# A nanobody against the phosphocarrier protein HPr

The nanobody covered a largely helical, hydrophobic surface with polar edges on HPr, a phosphocarrier protein from Bacillota. All structures and binding effects here were model predictions, and experiments might show something different.

Target sequence: MVRATVKVKNKVGLHARPAALFVQEAMKYPCKITVESDGKRADAKSILQVLALGVKCGQEISIITEGENENTALQKLVSLVENGLEGA

Starting nanobody: QVQLQESGGGLVQAGGSLRLSCAASGSNYIFPEMGWYRQAPGKEREFVAGITLSGRASYADSVKGRFTISRDNDTVYLQMNSLKPEDTAVYYCAAAVYDLRTGDFVGLYWGQGTQVTVSS

Modelled complex:
């Protein structure tokens, strides 16, 4: 199990198309992926749960990966968030 | 054009059961994940359960073991057993809506809500 904390920088936060991109990337990995923010937890592979976190621009999230390819998954998801969840 | 029709709420005694249903419709859209949120008075709307087209279900910790979500095409069901007073809320059907042609995420859509009241 590995963990990293990253700040969400894009204007809309972890919502709308940025949230969909994050979830789509998370679904590529076999490991368990959890997002935590402000005491709330979400399955990163569920867009309903990710949207329910209500993460805004400037808030930090913790990404937790556990299982097969956990390090690769973490590095990719952290990079995606750090790059502003770009990709229309 | 996207419509969500909910049913099944009501008043029940603690320990009782209710079953909610919701049907999504809309030409040119698909609903890869559907589920339920709830909102108690004075609180934020919270995730309850979700299910994908492939049948993968997920639940909030507070309802695990008591609620079961299931799906038949674009109709989802929430079986709520062992209900507690803290389950009292308006329950909203939710659908993640995608464009059928492009595969693009359109948005999160909501039903009108159905009241669930659990008396002690």
């Amino acid at each position: 199990m590995v963990r990293a904390t990253v700040k969400v920088k894009n204007k809309v936060g972890l919502h709308a198309r940025p949230a969909a991109l994050f979830v789509q990337e998370a679904m590529k990995y076999p490991c368990k992926i959890t997002v935590e923010s402000d005491g709330k937890r979400a399955d990163a592979k569920s867009i309903l749960q990710v949207l329910a976190l209500g993460v805004k621009c400037g808030q930090e999230i913790s990404i937790i990966t556990e299982g097969e390819n956990e390090n690769t998954a973490l590095q990719k998801l952290v990079s995606l968030v750090e790059n502003g969840l770009e990709g229309a | 054009q996207v419509q969500l029709q909910e049913s099944g709420g009501g008043l029940v005694q603690a320990g009782g059961s209710l079953r909610l249903s919701c049907a999504a419709s809309g030409s040119n859209y698909i609903f890869p994940e559907m589920g339920w949120y709830r909102q108690a008075p004075g609180k934020e709307r919270e995730f309850v359960a979700g299910i994908t087209l492939s049948g993968r279900a997920s639940y909030a910790d507070s309802v695990k073991g008591r609620f079961t979500i299931s799906r038949d095409n674009d109709t989802v069901y929430l079986q709520m057993n062992s209900l507690k007073p803290e389950d009292t809320a308006v329950y909203y059907c939710a659908a993640a809506v995608y464009d059928l042609r492009t595969g693009d995420f359109v948005g999160l859509y909501w039903g009108q809500g159905t009241q669930v009241t659990v008396s002690s």

Residues are numbered sequentially along each chain, not by an antibody scheme. At the start, the binder's Glu33 in CDR1 hydrogen-bonded to the target's Ser46 and Ile47 backbone. In CDR3, Phe105 lay against the target's Ala16, Ala20 and Ile47, Leu108 met Leu51, and Asp104 formed a salt bridge with Arg17. The framework residues Tyr37 and Phe47 covered the target's Leu48, Gln49 and Ala52, while Glu44 paired with Lys40.

Each candidate carried several binder mutations and was compared with its parent, the best design up to that point.

## CDR3 on the hydrophobic patch

With Arg56 to Thr, Tyr98 to Phe and Leu108 to Ile, the binder likely ranked below the parent. Phe98 settled against the target's Ile47 and Ile108 reached Leu48 as well as Leu51, while position 56 in CDR2 stayed free. The binder's Glu44 lost its salt bridge, which may have outweighed the added hydrophobic contact.

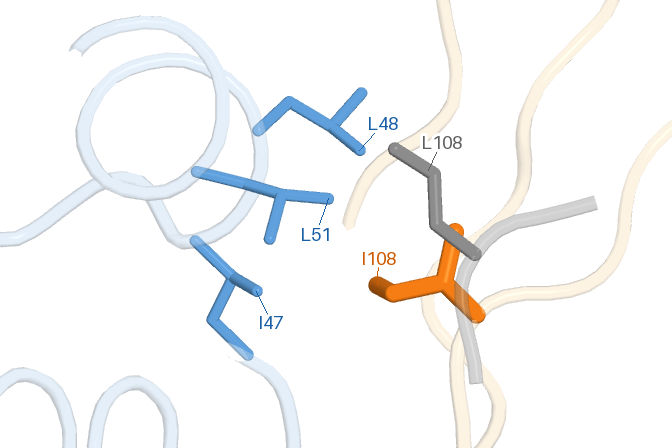
Leu108 to Ile beside the target's Ile47, Leu48 and Leu51, with the old side chain gray, the new one orange and the target blue. Dashes in these pictures mark polar contacts in a single prediction; the text counts only contacts that most of the models share.

The candidate combining Ala96 to Gly, Phe105 to Glu and Leu108 to Val was predicted to destabilize binding. Glu105 lost the target's Ala20 and put a charge beside nonpolar Ile47, probably a poor match. Val108 added contact with Leu48, but Gly96 withdrew from Ile47 and several framework contacts disappeared.

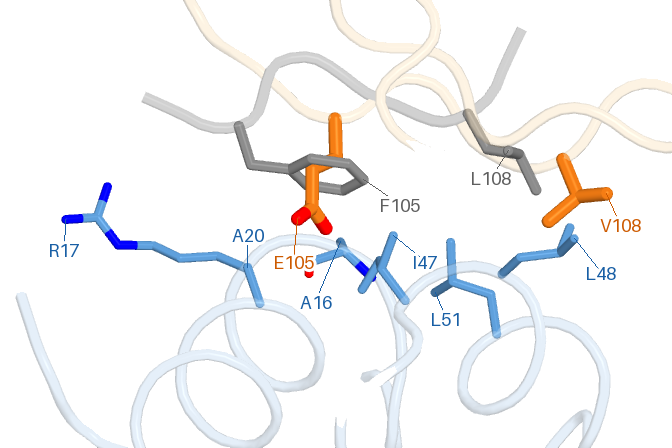
Phe105 to Glu and Leu108 to Val near the target's Ala16, Ala20, Ile47, Leu48 and Leu51.

## CDR1 and CDR3 around the target's Ile47

For Glu33 to Trp with Tyr98 to Phe, predicted binding was far lower. No reliable complex emerged. Tryptophan cannot accept hydrogen bonds as the carboxylate did at the target's Ser46 and Ile47, a plausible cause.

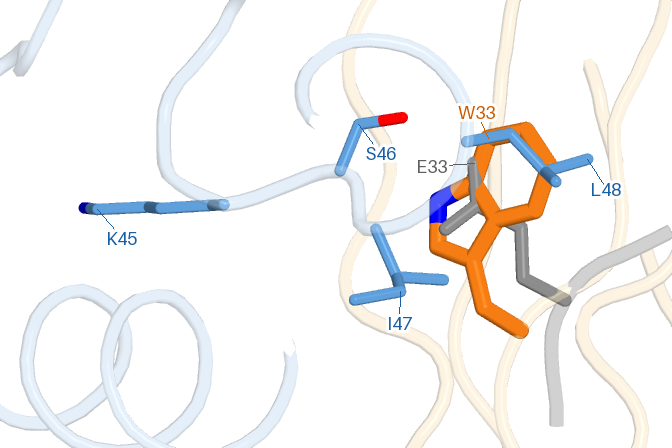
Glu33 to Trp beside the target's Ser46, Ile47 and Leu48.

For the binder carrying Glu33 to Trp and Phe105 to Gln, modelled association was strongly disfavored relative to the parent. Its placement was again uncertain. Besides removing the carboxylate, this candidate put a polar amide where a ring had covered the target's Ala16, Ala20 and Ile47.

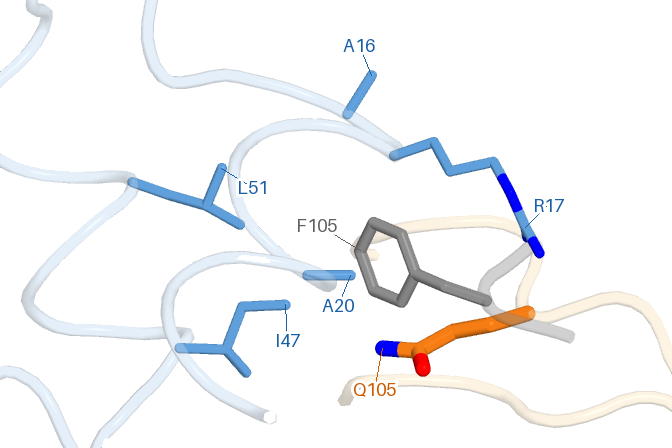
Phe105 to Gln, laid onto the parent's pose, near the target's Ala16, Ala20 and Ile47.

Gly35 to Glu with Phe105 to Tyr was likely a large setback. The binder could not be placed with confidence. Gly35 had grazed the target's Leu48, so a long, charged side chain there may have had neither room nor a partner.

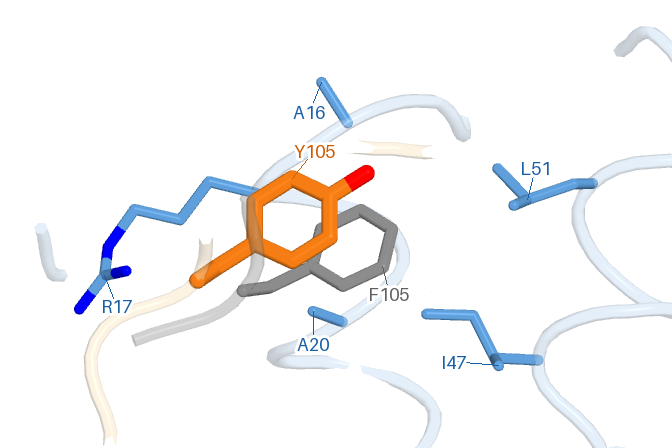
Phe105 to Tyr, laid onto the parent's pose, near the target's Ala16, Ala20 and Ile47.

## The rim at the target's Arg17 and its neighbors

With Ser54 to Asp, Asp104 to Tyr and Phe105 to Tyr, the binder likely ranked above the parent, and it became the new parent. Tyr104 replaced the salt bridge to the target's Arg17 with a hydrogen bond and side-chain packing. Tyr105 kept the old ring's contacts, pointing to Glu35 as the previous candidate's problem, and Asp54 in CDR2 made no steady contact.

The binder's Glu33 also gained a bond to the target's Leu48 backbone, and Leu108 spread onto Leu48 and Ala52. Several framework contacts, including the Glu44 salt bridge, were lost and evidently dispensable.

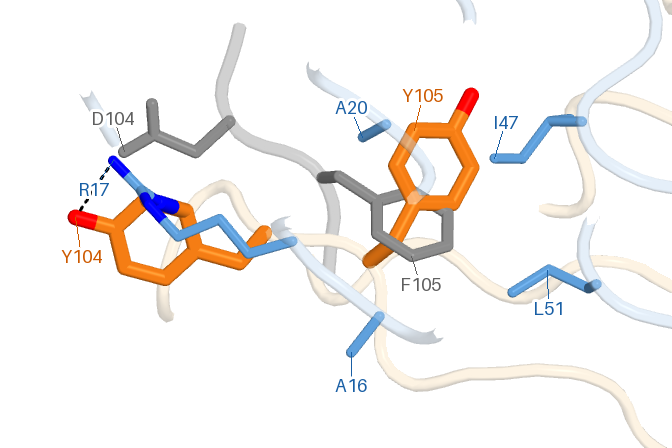
Asp104 to Tyr and Phe105 to Tyr against the target's Ala16, Arg17, Ala20 and Ile47.

Glu33 to Thr, Arg56 to Trp and Ala96 to Met were together predicted to be strongly destabilizing. No dependable pose was found. Threonine was probably too short to replace glutamate's bonds, Trp56 removed the side chain that had bonded to the target's Lys45 backbone, and Met96 added bulk near Ile47 and Leu48.

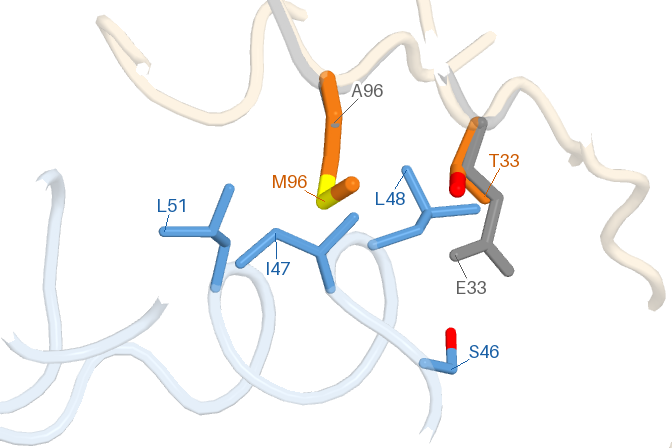
Glu33 to Thr and Ala96 to Met, laid onto the parent's pose, by the target's Ser46, Ile47, Leu48 and Leu51.

For Glu33 to Tyr, Ala96 to Phe and Tyr104 to Gln, computed binding was much lower. The docking was unresolved, so the effect of Gln104 on the target's Arg17 was unknown. Two new rings may have crowded Ile47 and Leu48.

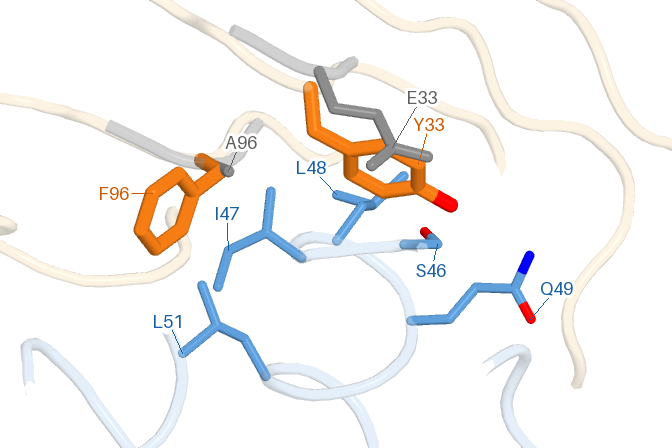
Glu33 to Tyr and Ala96 to Phe, laid onto the parent's pose, by the target's Ser46, Ile47, Leu48 and Leu51.

With Tyr104 to Val and Tyr105 to Leu, predicted association was favored over the parent, and both mutations were carried forward. Val104 let go of the target's Arg17, and the binder's Leu108 lost Leu48. Leu105, however, kept Ala16, Ala20 and Ile47 and added Leu51. A branched aliphatic chain may have fitted this patch better than a flat ring, though neither mutation was tested alone.

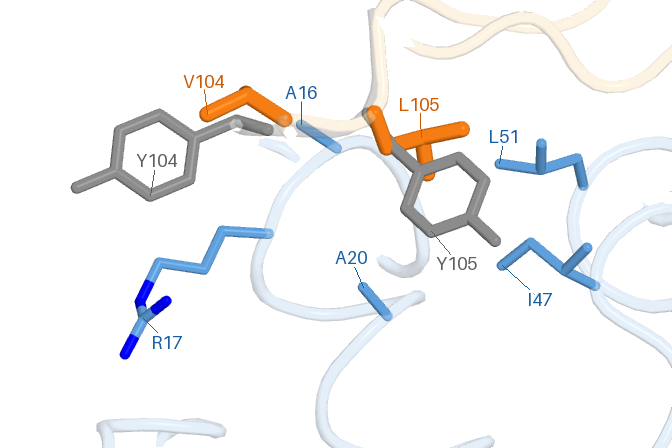
Tyr104 to Val and Tyr105 to Leu near the target's Ala16, Arg17, Ala20, Ile47 and Leu51.

## The patch from the target's Ala16 to Leu51

Glu33 to Gly, Arg56 to Pro and Leu105 to Phe were likely a major step back. Gly33 lost the hydrogen bonds to the target's Ser46, Ile47 and Leu48, Pro56 had no steady partner, and Phe105 missed Ala16 and Leu51. A bond from the binder's Ser58 to the target's Gln49 apparently could not compensate.

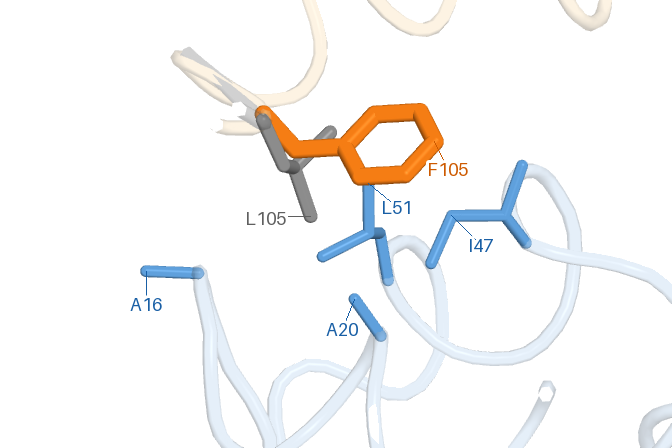
Leu105 to Phe among the target's Ala16, Ala20, Ile47 and Leu51.

With Ala96 to Gly, Tyr98 to Thr and Leu105 to His, the binder likely ranked far below the parent. The more polar His105 retained only the target's Ala20, and positions 96 and 98 both lost their light touch on Ile47. That probably left much of the patch uncovered.

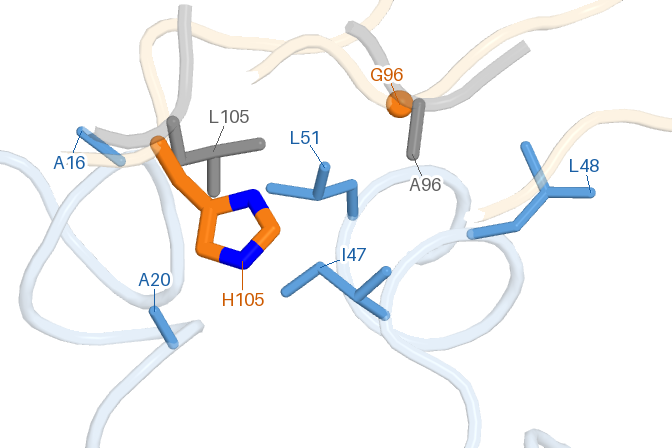
Leu105 to His and Ala96 to Gly near the target's Ala16, Ala20, Ile47, Leu48 and Leu51.

The set of Ser58 to Asp, Leu105 to Trp and Leu108 to Tyr was modelled as strongly destabilizing. The binder shifted, with Trp105 losing the target's Ala16 and Leu51 and Tyr108 trading Ala52 for Leu48. Asp58 in CDR2 bonded to the target's Gln49 but sat near its Asp43, where repulsion may have offset a new salt bridge from the binder's Arg56.

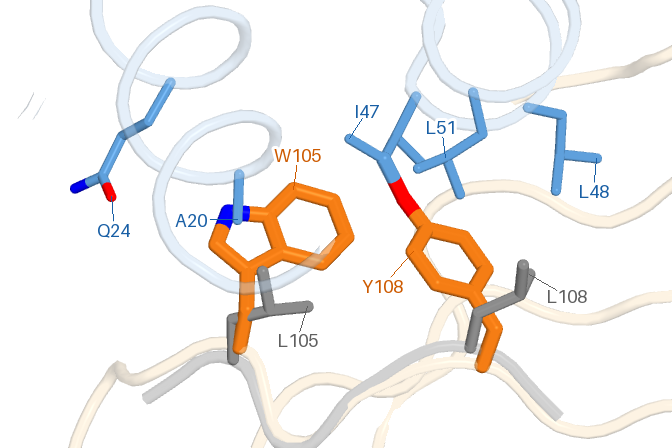
Leu105 to Trp and Leu108 to Tyr near the target's Ala20, Ile47, Leu48 and Leu51, with the parent laid onto the new pose.

## The ends of CDR3 over the target's Leu48 and Leu51

For Ala96 to Met with Leu108 to Phe, expected binding was far lower. Met96 pressed on the target's Ile47, and Phe108 exchanged Ala52 for Leu48. The pose moved and the binder's unchanged Leu105 lost Ala16 and Ile47, suggesting that the extra bulk displaced it.

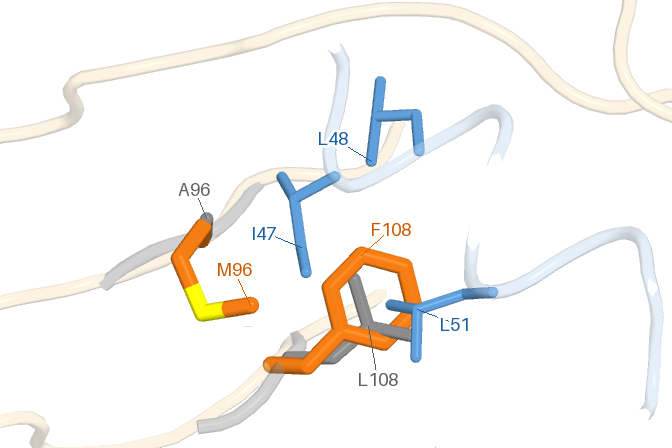
Ala96 to Met and Leu108 to Phe by the target's Ile47, Leu48 and Leu51, with the parent laid onto the new pose.

For the binder carrying Glu33 to Val, Ala95 to Val and Leu108 to Tyr, computed association was heavily disfavored. No trustworthy arrangement appeared. Val33 had no side-chain group to bond with the target's Ser46, and the other two mutations added volume near Leu48 and Leu51.

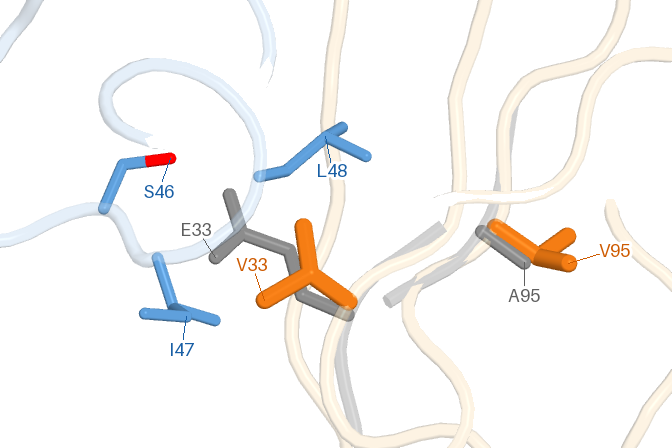
Glu33 to Val and Ala95 to Val, laid onto the parent's pose, by the target's Ser46, Ile47 and Leu48.

Met34 to Phe, Leu105 to Met and Leu108 to Gln were likely a large setback. Met105 preserved leucine's contacts, and Gln108 bonded to the target's Leu51 backbone but lost Ala52. The contacts did not explain so large a drop. Phe34, which only brushed Leu48, may have disturbed the nanobody's own core.

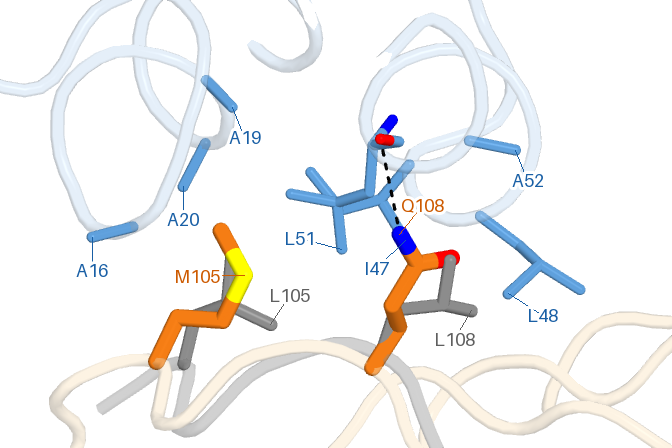
Leu105 to Met and Leu108 to Gln near the target's Ala16, Ala20, Ile47, Leu51 and Ala52.

With Ala96 to Lys and Leu108 to Tyr, the binder likely ranked far below the parent. Its position on the target was undetermined. Lys96 would have brought a long, charged chain toward the target's Ile47, Leu48 and Leu51, which offered no countercharge.

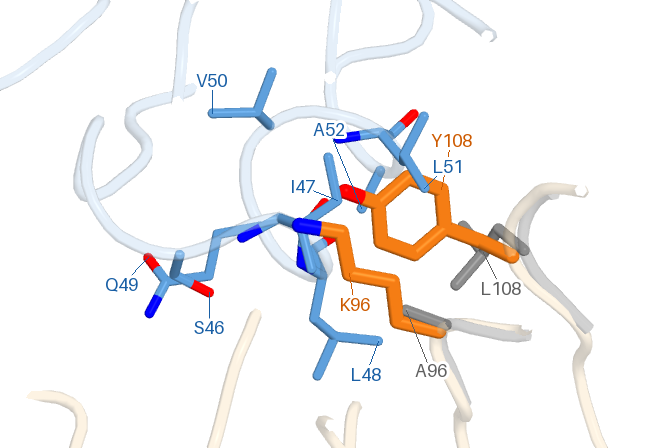
Ala96 to Lys and Leu108 to Tyr, laid onto the parent's pose, near the target's Ile47, Leu48, Leu51 and Ala52.

Leu105 to Ile with Leu108 to Phe was predicted to destabilize binding. Phe108 kept leucine's partners and added the target's Leu48, but Ile105 lost Ala16 and Leu51. Isoleucine branches closer to the backbone, so shape probably mattered as well as hydrophobicity.

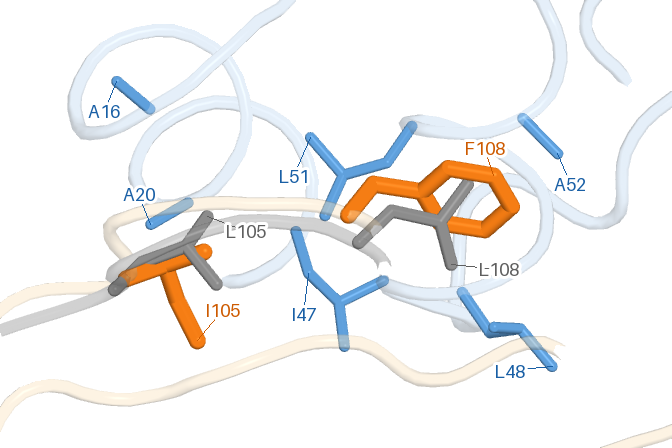
Leu105 to Ile and Leu108 to Phe near the target's Ala16, Ala20, Ile47, Leu48, Leu51 and Ala52.

For Ala95 to Phe with Leu105 to Phe, modelled binding was much lower. Phe95 made no steady contact. Phe105 gained a backbone hydrogen bond to the target's Arg17 but, of leucine's partners, kept only Ala20. Since phenylalanine had covered more of the patch in the starting design, the ring at 95 may have distorted CDR3.

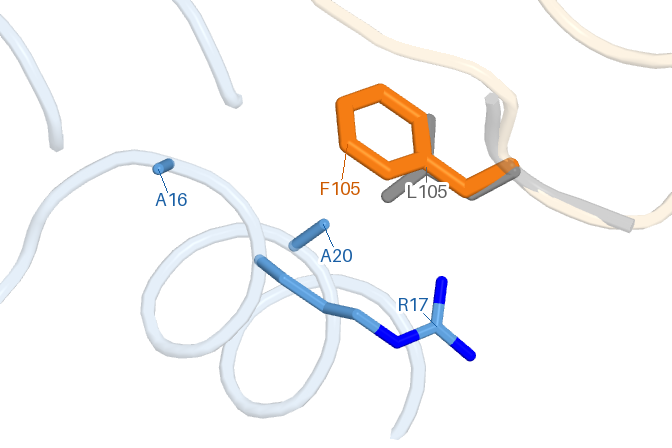
Leu105 to Phe by the target's Ala16, Arg17 and Ala20, with the parent laid onto the new pose.

For the binder carrying Glu33 to Asp and Ala95 to Tyr, predicted association was strongly disfavored relative to the parent. Asp33 reproduced glutamate's bonds to the target's Ser46, Ile47 and Leu48, and Tyr95 merely grazed Leu48, as alanine had. The contacts left this result unexplained.

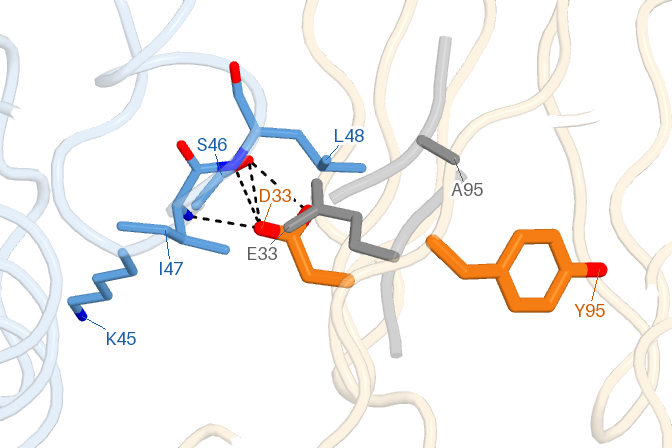
Glu33 to Asp and Ala95 to Tyr beside the target's Ser46, Ile47 and Leu48.

## The whole interface

The best design differed from the start by Ser54 to Asp, Asp104 to Val and Phe105 to Leu. It was predicted to bind far better than the starting nanobody, with moderate confidence in its interface.

Final nanobody: QVQLQESGGGLVQAGGSLRLSCAASGSNYIFPEMGWYRQAPGKEREFVAGITLDGRASYADSVKGRFTISRDNDTVYLQMNSLKPEDTAVYYCAAAVYDLRTGVLVGLYWGQGTQVTVSS

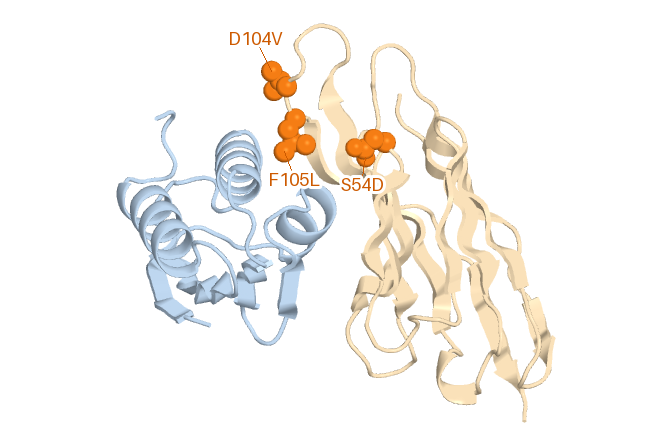
The final complex, with the target pale blue, the binder pale orange and side chains that differ from the start as orange spheres.

The predictions favored a polar anchor beside closely fitted hydrophobic side chains. The anchor was the binder's Glu33, bonded to the target's Ser46 and the backbone of Ile47 and Leu48. Every candidate replacing it fared far worse, though always with other mutations present. Leucine at binder position 105 spanned the target's Ala16, Ala20, Ile47 and Leu51, and leucine at 108 covered Leu51 and Ala52. The framework aromatics Tyr37 and Phe47 completed the interface over the target's Leu48, Ala52 and Gln49.

Salt bridges to the target's Arg17 and Lys40 were not required. The predictions favored keeping the binder's Gly35, Ala95 and Ala96 small and unchanged, and avoiding charged or strongly polar side chains at 105 and large rings at 108.